# Replacements in a minibinder against a nucleotidyltransferase

The target is a nucleotidyltransferase family protein from the PVC group.

Target sequence: MTETELLVDCLCRLETAGIDYMLVGSMAGNYWGVPRSTHNIDFVIEYDETQVDAIVEAFQDDFFIQQISVAPGLRPPRQFNALDNRSALKVDFFRIAGDEYEFERFGRRKRITLFDQPAWIATAEDVLLQKLRWHTISPTDRQ

Starting binder: DLEEFLRALQRKYERGMQILQALRDADDEDESDEERRRRARRFERLMLDQVAQSVRDFLEAAAQ

This is the structural model for those sequences.
């Protein structure tokens, strides 16, 4: 299973489970033609305690993921991962941080078709801005 | 609840070992033995990291 096939598979699972999400990171950058440093699959998601089991169920048949990895993502550092049982590739999930920028970025997510699969993706502007904030624009991120 | 967590952790580890064994036993004619072993080692590392993270997450929650 290729990285592209895995991405489409994950998108289908998120859509079917009704999980609010947005493709971010290098795969979102690839879509917009932004130079990439890695080939990781990264999602920002919004979920609450009542959706933990739905996330696990959406992925557990083909991924290494359990309730005890997903539930802690409700609290800082707001992340968990799933490992594809077929390719051993990692998929990272980041729960929306509570700051205003992250909330606005999620609201700006764009609806697209990616490899014939409907998807939500971070805007090109926010992909570029996020890369810049890590290195140049946001001095507080360096503290 | 420690007892419930330990049972869930045991099930998680056992599942991880099942998947790892399946990756080690894979017979894909289009894949070299080197590629198969590399993939299994990658899964083992990431799986053990995730199991350890579940322990740290539980301990952190218990400290609060």
């Amino acid at each position: 299973m290729t990285e592209t096939e895995l991405l489409v598979d994950c998108l289908c699972r998120l859509e079917t489970a009704g999980i609010d999400y947005m493709l971010v990171g290098s795969m979102a950058g690839n879509y917009w033609g932004v130079p990439r440093s890695t080939h990781n699959i990264d999602f920002v998601i919004e979920y609450d305690e009542t959706q933990v089991d739905a996330i696990v169920e959406a992925f557990q048949d083909d991924f290494f993921i359990q309730q005890i990895s997903v539930a802690p993502g409700l609290r800082p550092p707001r992340q968990f991962n799933a490992l594809d049982n077929r390719s051993a590739l990692k998929v990272d999930f980041f729960r929306i941080a509570g700051d205003e920028y992250e909330f606005e970025r999620f609201g700006r997510r764009k609806r697209i078709t990616l490899f014939d699969q409907p998807a939500w993706i971070a805007t090109a502007e926010d992909v570029l801005l996020q890369k810049l904030r890590w290195h140049t624009i946001s001095p507080t991120d360096r503290q | 609840d420690l007892e419930e967590f330990l049972r869930a952790l045991q099930r998680k580890y056992e599942r991880g070992m099942q998947i790892l064994q399946a990756l080690r036993d894979a017979d894909d004619e289009d894949e070299s033995d080197e590629e198969r072993r590399r993939r299994a080692r990658r899964f083992e590392r990431l799986m053990l990291d995730q199991v350890a993270q579940s322990v740290r997450d539980f301990l952190e929650a218990a400290a609060q």

Nothing here is measured: all structures and effects on binding are a model's predictions.

## Variant 1: R39K, V51I

Problem: In your opinion, do R39K and V51I push the binder's predicted affinity up or down?

Solution: Far down, so the starting design remains the incumbent, the best so far. Binder Arg39 rests against target Ser87 and Ala88, while binder Val51 grazes target Phe64. The variant cannot be placed reliably, so contacts cannot explain the cost of such conservative replacements.

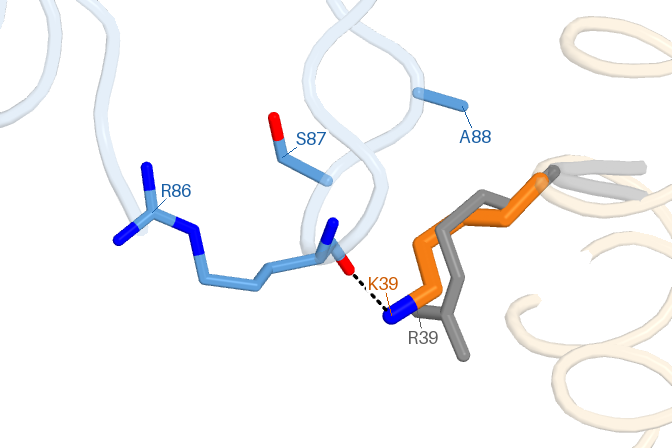
R39K beside target Arg86, Ser87 and Ala88, with the old side chain gray, the new orange and target residues blue. Here and below, any dashes link polar atoms that lie close in one sampled model; the discussion ignores those that don't recur across predictions.

## Variant 2: K12H, V51I, S54N

Problem: Do K12H, V51I and S54N favour or disfavour predicted binding?

Solution: They favour it and are carried forward. Binder His12 loses lysine's hydrogen bond to target Gln66 but adds target Ile65 to its packing partners. The larger binder Ile51 settles against target Phe64, and binder Asn54 trades serine's hydrogen bond to the target Ile68 backbone for one to Ser69. Binder Gln50 also bonds to that serine. Fuller packing may help, though no replacement can be credited alone.

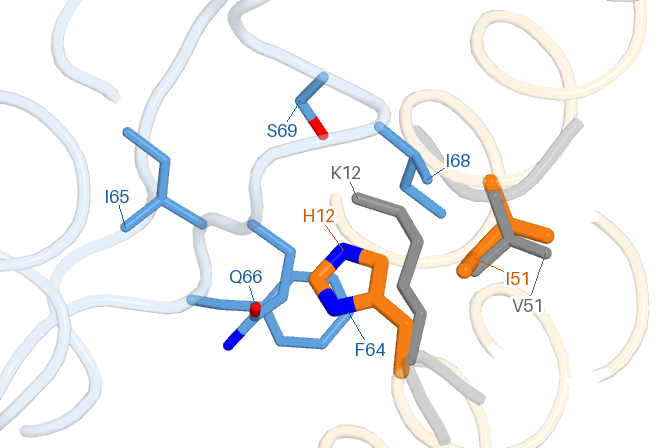
K12H and V51I beside target Phe64, Ile65, Gln66 and Ile68.

## Variant 3: L46T, Q50L, N54V

Problem: Do L46T, Q50L and N54V weaken the modelled interaction?

Solution: Yes, greatly, and the incumbent stays. Binder Leu46 lies against target Leu83 and Lys90, while binder Gln50 hydrogen-bonds to target Phe64, Ser69 and Asn81. The variant shifts position, and none of its new residues keeps a stable contact. Leucine and valine side chains cannot hydrogen-bond, which probably contributes.

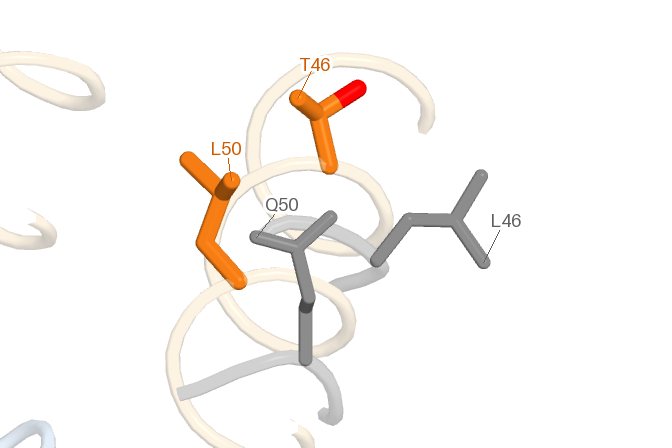
Q50L and L46T, with the old binder laid onto the new pose.

## Variant 4: R39K, A52G

Problem: Do R39K and A52G reduce the binder's predicted affinity?

Solution: No, they raise it, and both are kept. Binder Lys39 retains contact with target Ser87, adds Ala88 and hydrogen-bonds to the target Arg86 backbone. Binder position 52 makes no lasting contact either way. The closer hold on this loop may explain the gain, but R39K also appears in the losing first variant, so context evidently matters.

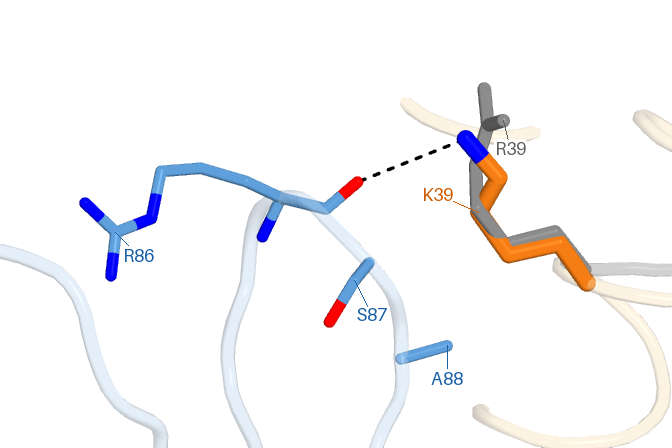
R39K beside target Arg86, Ser87 and Ala88.

## Variant 5: A8W, N54Y

Problem: If you try A8W and N54Y, what outcome for binding do you anticipate?

Solution: A large predicted decline, so neither is kept. Binder Ala8 and Asn54 both lie by target Ile68, and the asparagine bonds to target Ser69. No dependable pose emerges; two bulky rings may crowd this patch.

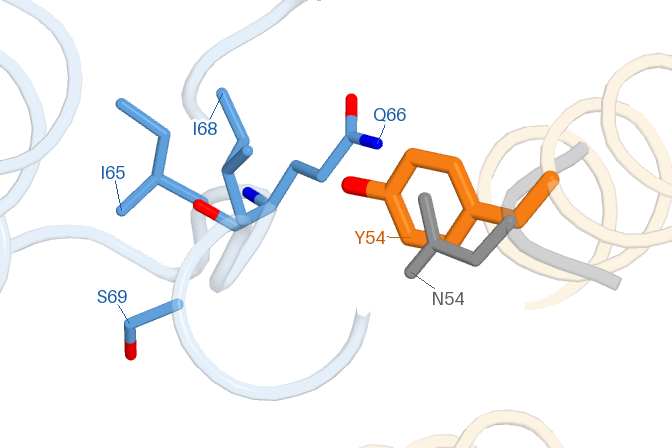
N54Y beside target Ile65, Gln66, Ile68 and Ser69.

## Variant 6: R42M, L46Q, D57E

Problem: Following R42M, L46Q and D57E, how does the binder compare with the incumbent?

Solution: It is predicted to bind far worse and is dropped. Binder Met42 touches target Ala88 but lacks arginine's hydrogen bonds to the target backbone at Ser87 and Ala88. Binder Gln46 gains a backbone bond to target Ala88 but loses target Lys90, and binder Glu57 only skims target Pro72, where aspartate packs. The new bond apparently cannot offset the losses.

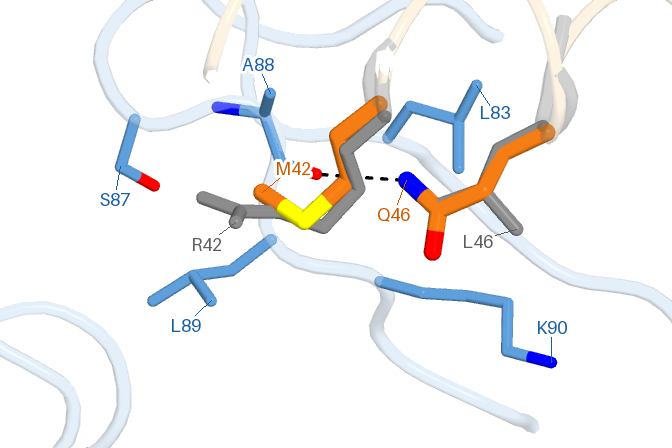
L46Q and R42M beside target Leu83, Ser87, Ala88 and Lys90.

## Variant 7: R15I, I19V, F43M

Problem: Would you say R15I, I19V and F43M push predicted affinity up or down?

Solution: Sharply down, and the incumbent stands. Binder Ile19 contacts target Phe64 and Asn85, which binder Arg15 merely brushes. Binder Phe43 covers target Phe64, Leu83 and Ala88. The variant has no trustworthy pose, perhaps because valine and methionine fill this largely hydrophobic area less well.

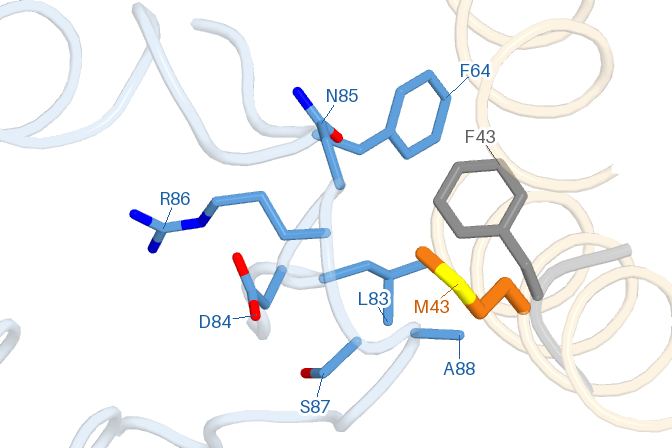
F43M laid onto the earlier pose, beside target Phe64, Leu83 and Ala88.

## Variant 8: L9E, I19F, L46A

Problem: Do L9E, I19F and L46A favour or disfavour computed binding?

Solution: They strongly disfavour it and are discarded. Binder Leu9, Ile19 and Leu46 meet target Ile68, Phe64 and Leu83, respectively. The variant's placement is uncertain, but charge, added bulk and a cavity could each disturb these nonpolar contacts.

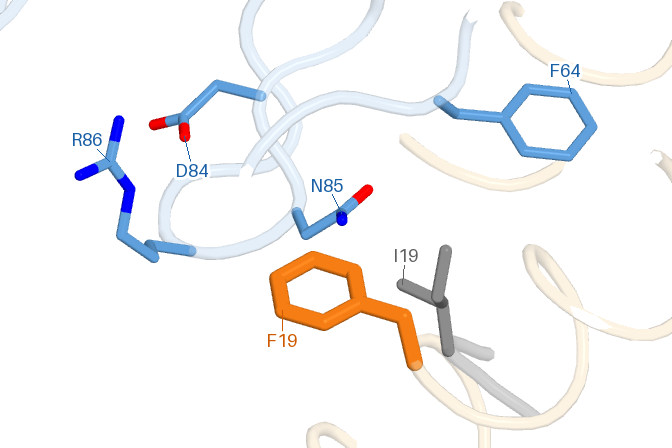
I19F laid onto the earlier pose, beside target Phe64 and Asn85.

## Variant 9: I19N, L23T, L46I

Problem: Do I19N, L23T and L46I weaken the predicted interaction?

Solution: Yes, severely, so the incumbent remains. No reliable pose results. Binder Asn19 would put a polar group by target Phe64, and binder Ile46, branching nearer the backbone, may fit target Leu83 poorly. Binder Leu23 has only glancing contacts to lose, with target Asn85 and Arg86.

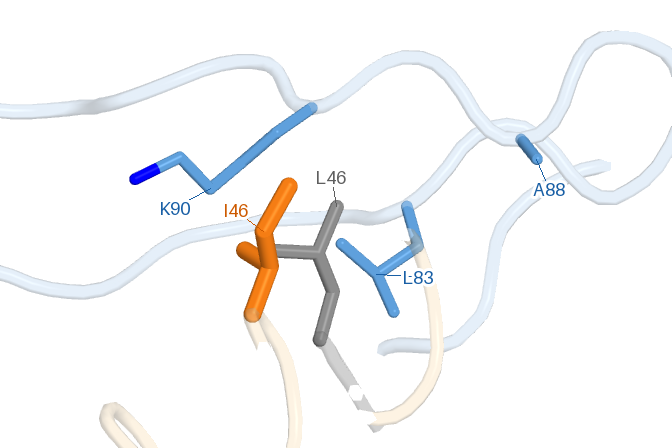
L46I laid onto the earlier pose, beside target Leu83, Ala88 and Lys90.

## Variant 10: H12V, F43M

Problem: Do H12V and F43M reduce the binder's expected affinity?

Solution: Yes, they reduce it, and neither is kept. Binder Val12 loses histidine's contact with target Ile65, and binder Met43 loses phenylalanine's with target Phe64. Binder Leu9 and Ile51 lose their packing too. The original rings seem to cover this target loop better.

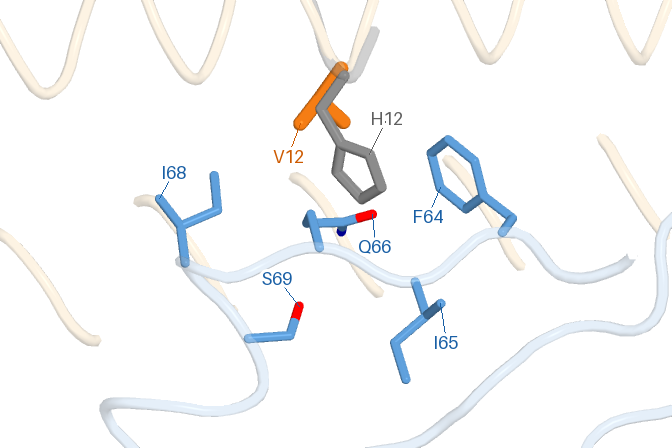
H12V beside target Phe64, Ile65, Gln66 and Ile68.

## Variant 11: R42L, N54Q

Problem: What do you anticipate for binding if you try R42L and N54Q?

Solution: A steep predicted decline, leaving the incumbent in place. Binder Leu42 touches target Ala88 without arginine's backbone bonds, and the longer binder Gln54 keeps target Ile68 but loses Ser69. Binder His12 gains a hydrogen bond to target Ser69, and binder Asp57 a salt bridge to target Arg75, apparently too little compensation.

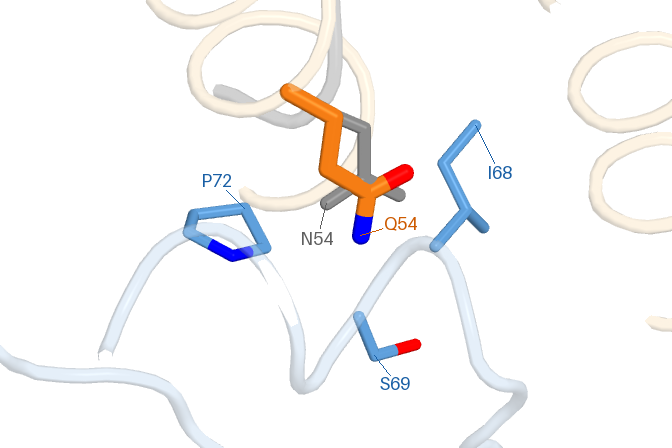
N54Q beside target Ile68, Ser69 and Pro72.

## Variant 12: M17Q, R56I

Problem: After M17Q and R56I, how does binding compare with the incumbent's?

Solution: The variant is predicted to bind better and becomes the incumbent. Neither binder position touches the target consistently, before or after. Binder Asn54 even loses its packing against target Ser69, though their hydrogen bond survives. The contacts do not explain this gain.

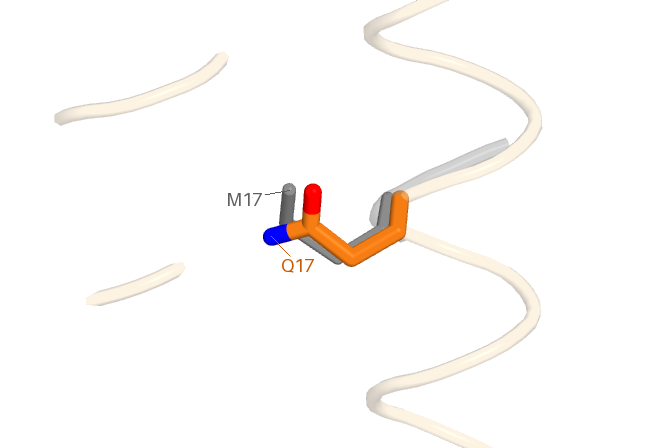
M17Q, with no target residue near enough to draw.

## Variant 13: R15N, F43D, M47L

Problem: In your view, do R15N, F43D and M47L move predicted affinity up or down?

Solution: Far down, so none is kept. Binder Phe43 and Met47 press against target Phe64, with binder Arg15 at its fringe. The variant finds no convincing pose. Burying a charged aspartate in this hydrophobic patch is a plausible cause, though it is not tested alone.

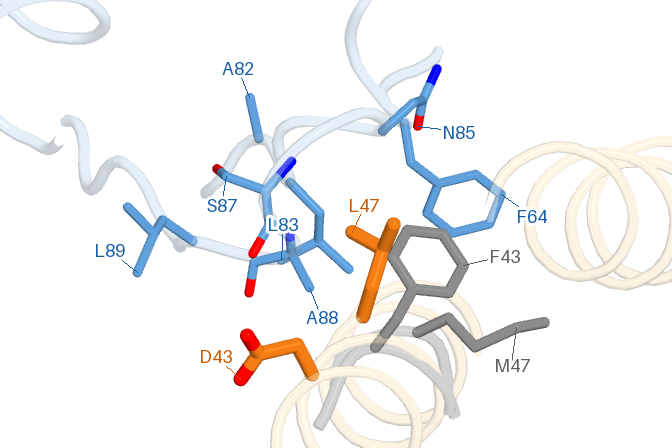
F43D and M47L laid onto the earlier pose, beside target Phe64, Leu83 and Ala88.

## Variant 14: F5Y, R42Y

Problem: Do F5Y and R42Y favour or disfavour modelled binding?

Solution: They disfavour it heavily, and the incumbent holds. Binder Tyr5 preserves contact with target Ile68. Binder Tyr42 still meets target Ala88, but the backbone bonds to target Ser87 and Ala88 vanish. Every variant replacing binder Arg42 loses these bonds and fares badly, suggesting that packing cannot substitute, although each carries other replacements.

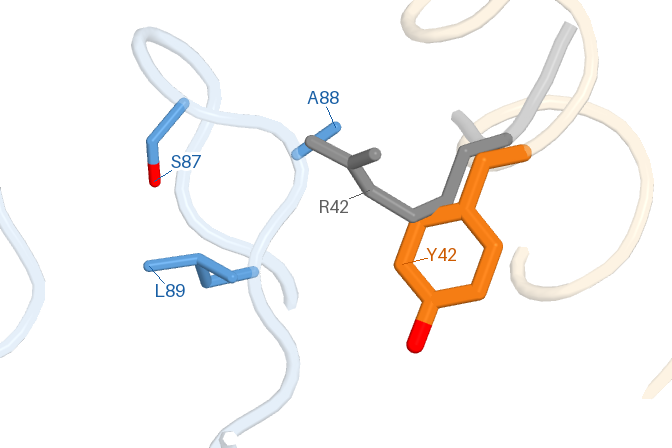
R42Y beside target Ser87, Ala88 and Leu89.

## Variant 15: A8L, H12L

Problem: Do A8L and H12L weaken the computed interaction?

Solution: Yes, greatly, and both are dropped. Binder Leu8 engages target Ile68 more fully than alanine, but binder Leu12 misses target Ile65. Binder Gln50 also loses its backbone bonds to target Phe64 and Asn81, and binder Asn54 its bond to target Ser69. The leucines may unsettle this polar network.

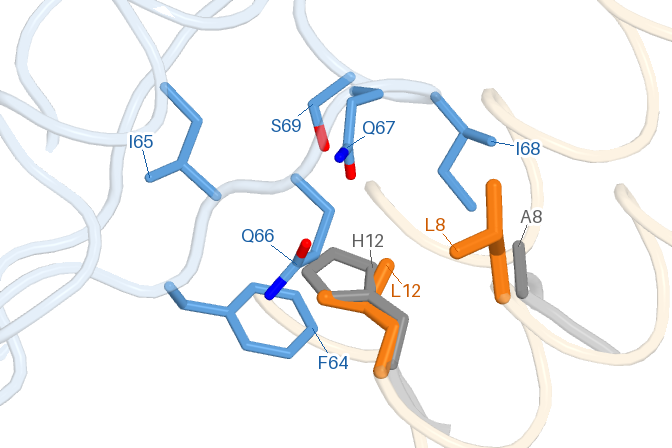
H12L and A8L beside target Phe64, Ile65, Gln66 and Ile68.

## Variant 16: L23R, F43K

Problem: Do L23R and F43K reduce predicted affinity for the target?

Solution: Yes, by a wide margin, so the incumbent stays. Binder Leu23 is peripheral, whereas binder Lys43 would replace a ring with a charge among target Phe64, Leu83 and Ala88. That mismatch may be responsible, but there is no dependable pose to check.

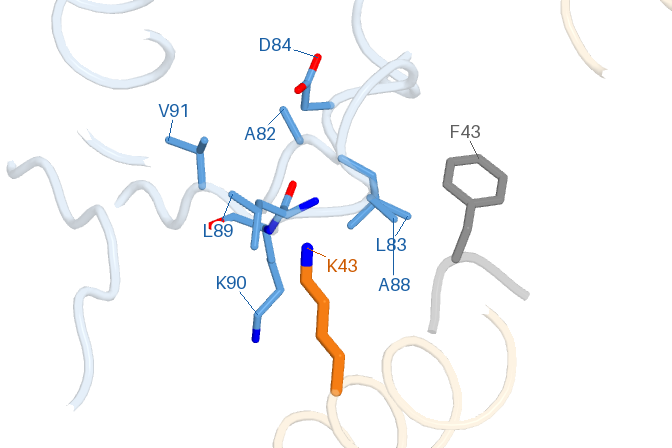
F43K laid onto the earlier pose, beside target Leu83, Ala88 and Lys90.

## What the target wants from a binder

The best design is variant 12, carrying K12H, M17Q, R39K, V51I, A52G, S54N and R56I. Its interface is confidently modelled, and it is predicted to bind far better than the start.

Final binder: DLEEFLRALQRHYERGQQILQALRDADDEDESDEERRRKARRFERLMLDQIGQNVIDFLEAAAQ

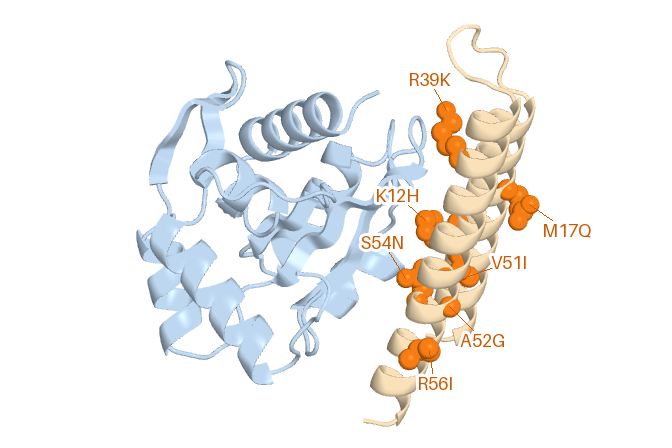
The final complex, with the target pale blue, the binder pale orange and changed side chains as orange spheres.

The predictions favour a hydrophobic centre: an aromatic Phe43 and nonpolar Leu46, Met47 and Ile51 on the binder, covering target Phe64 and Leu83. Alongside, binder Phe5 and Leu9 meet target Ile68, and the ring of binder His12 reaches target Ile65.

Around this centre, they favour hydrogen-bonding side chains: binder Lys39 and Arg42 for the target backbone from Arg86 to Ala88, binder Gln50 for target Phe64 and Asn81, and binder Asn54 for target Ser69.

They disfavour binders with charge or methionine at 43, aliphatic residues at 12, or replacements of Ile19, Arg42, Leu46, Gln50 or Asn54. Because replacements always come in groups, each preference remains an inference.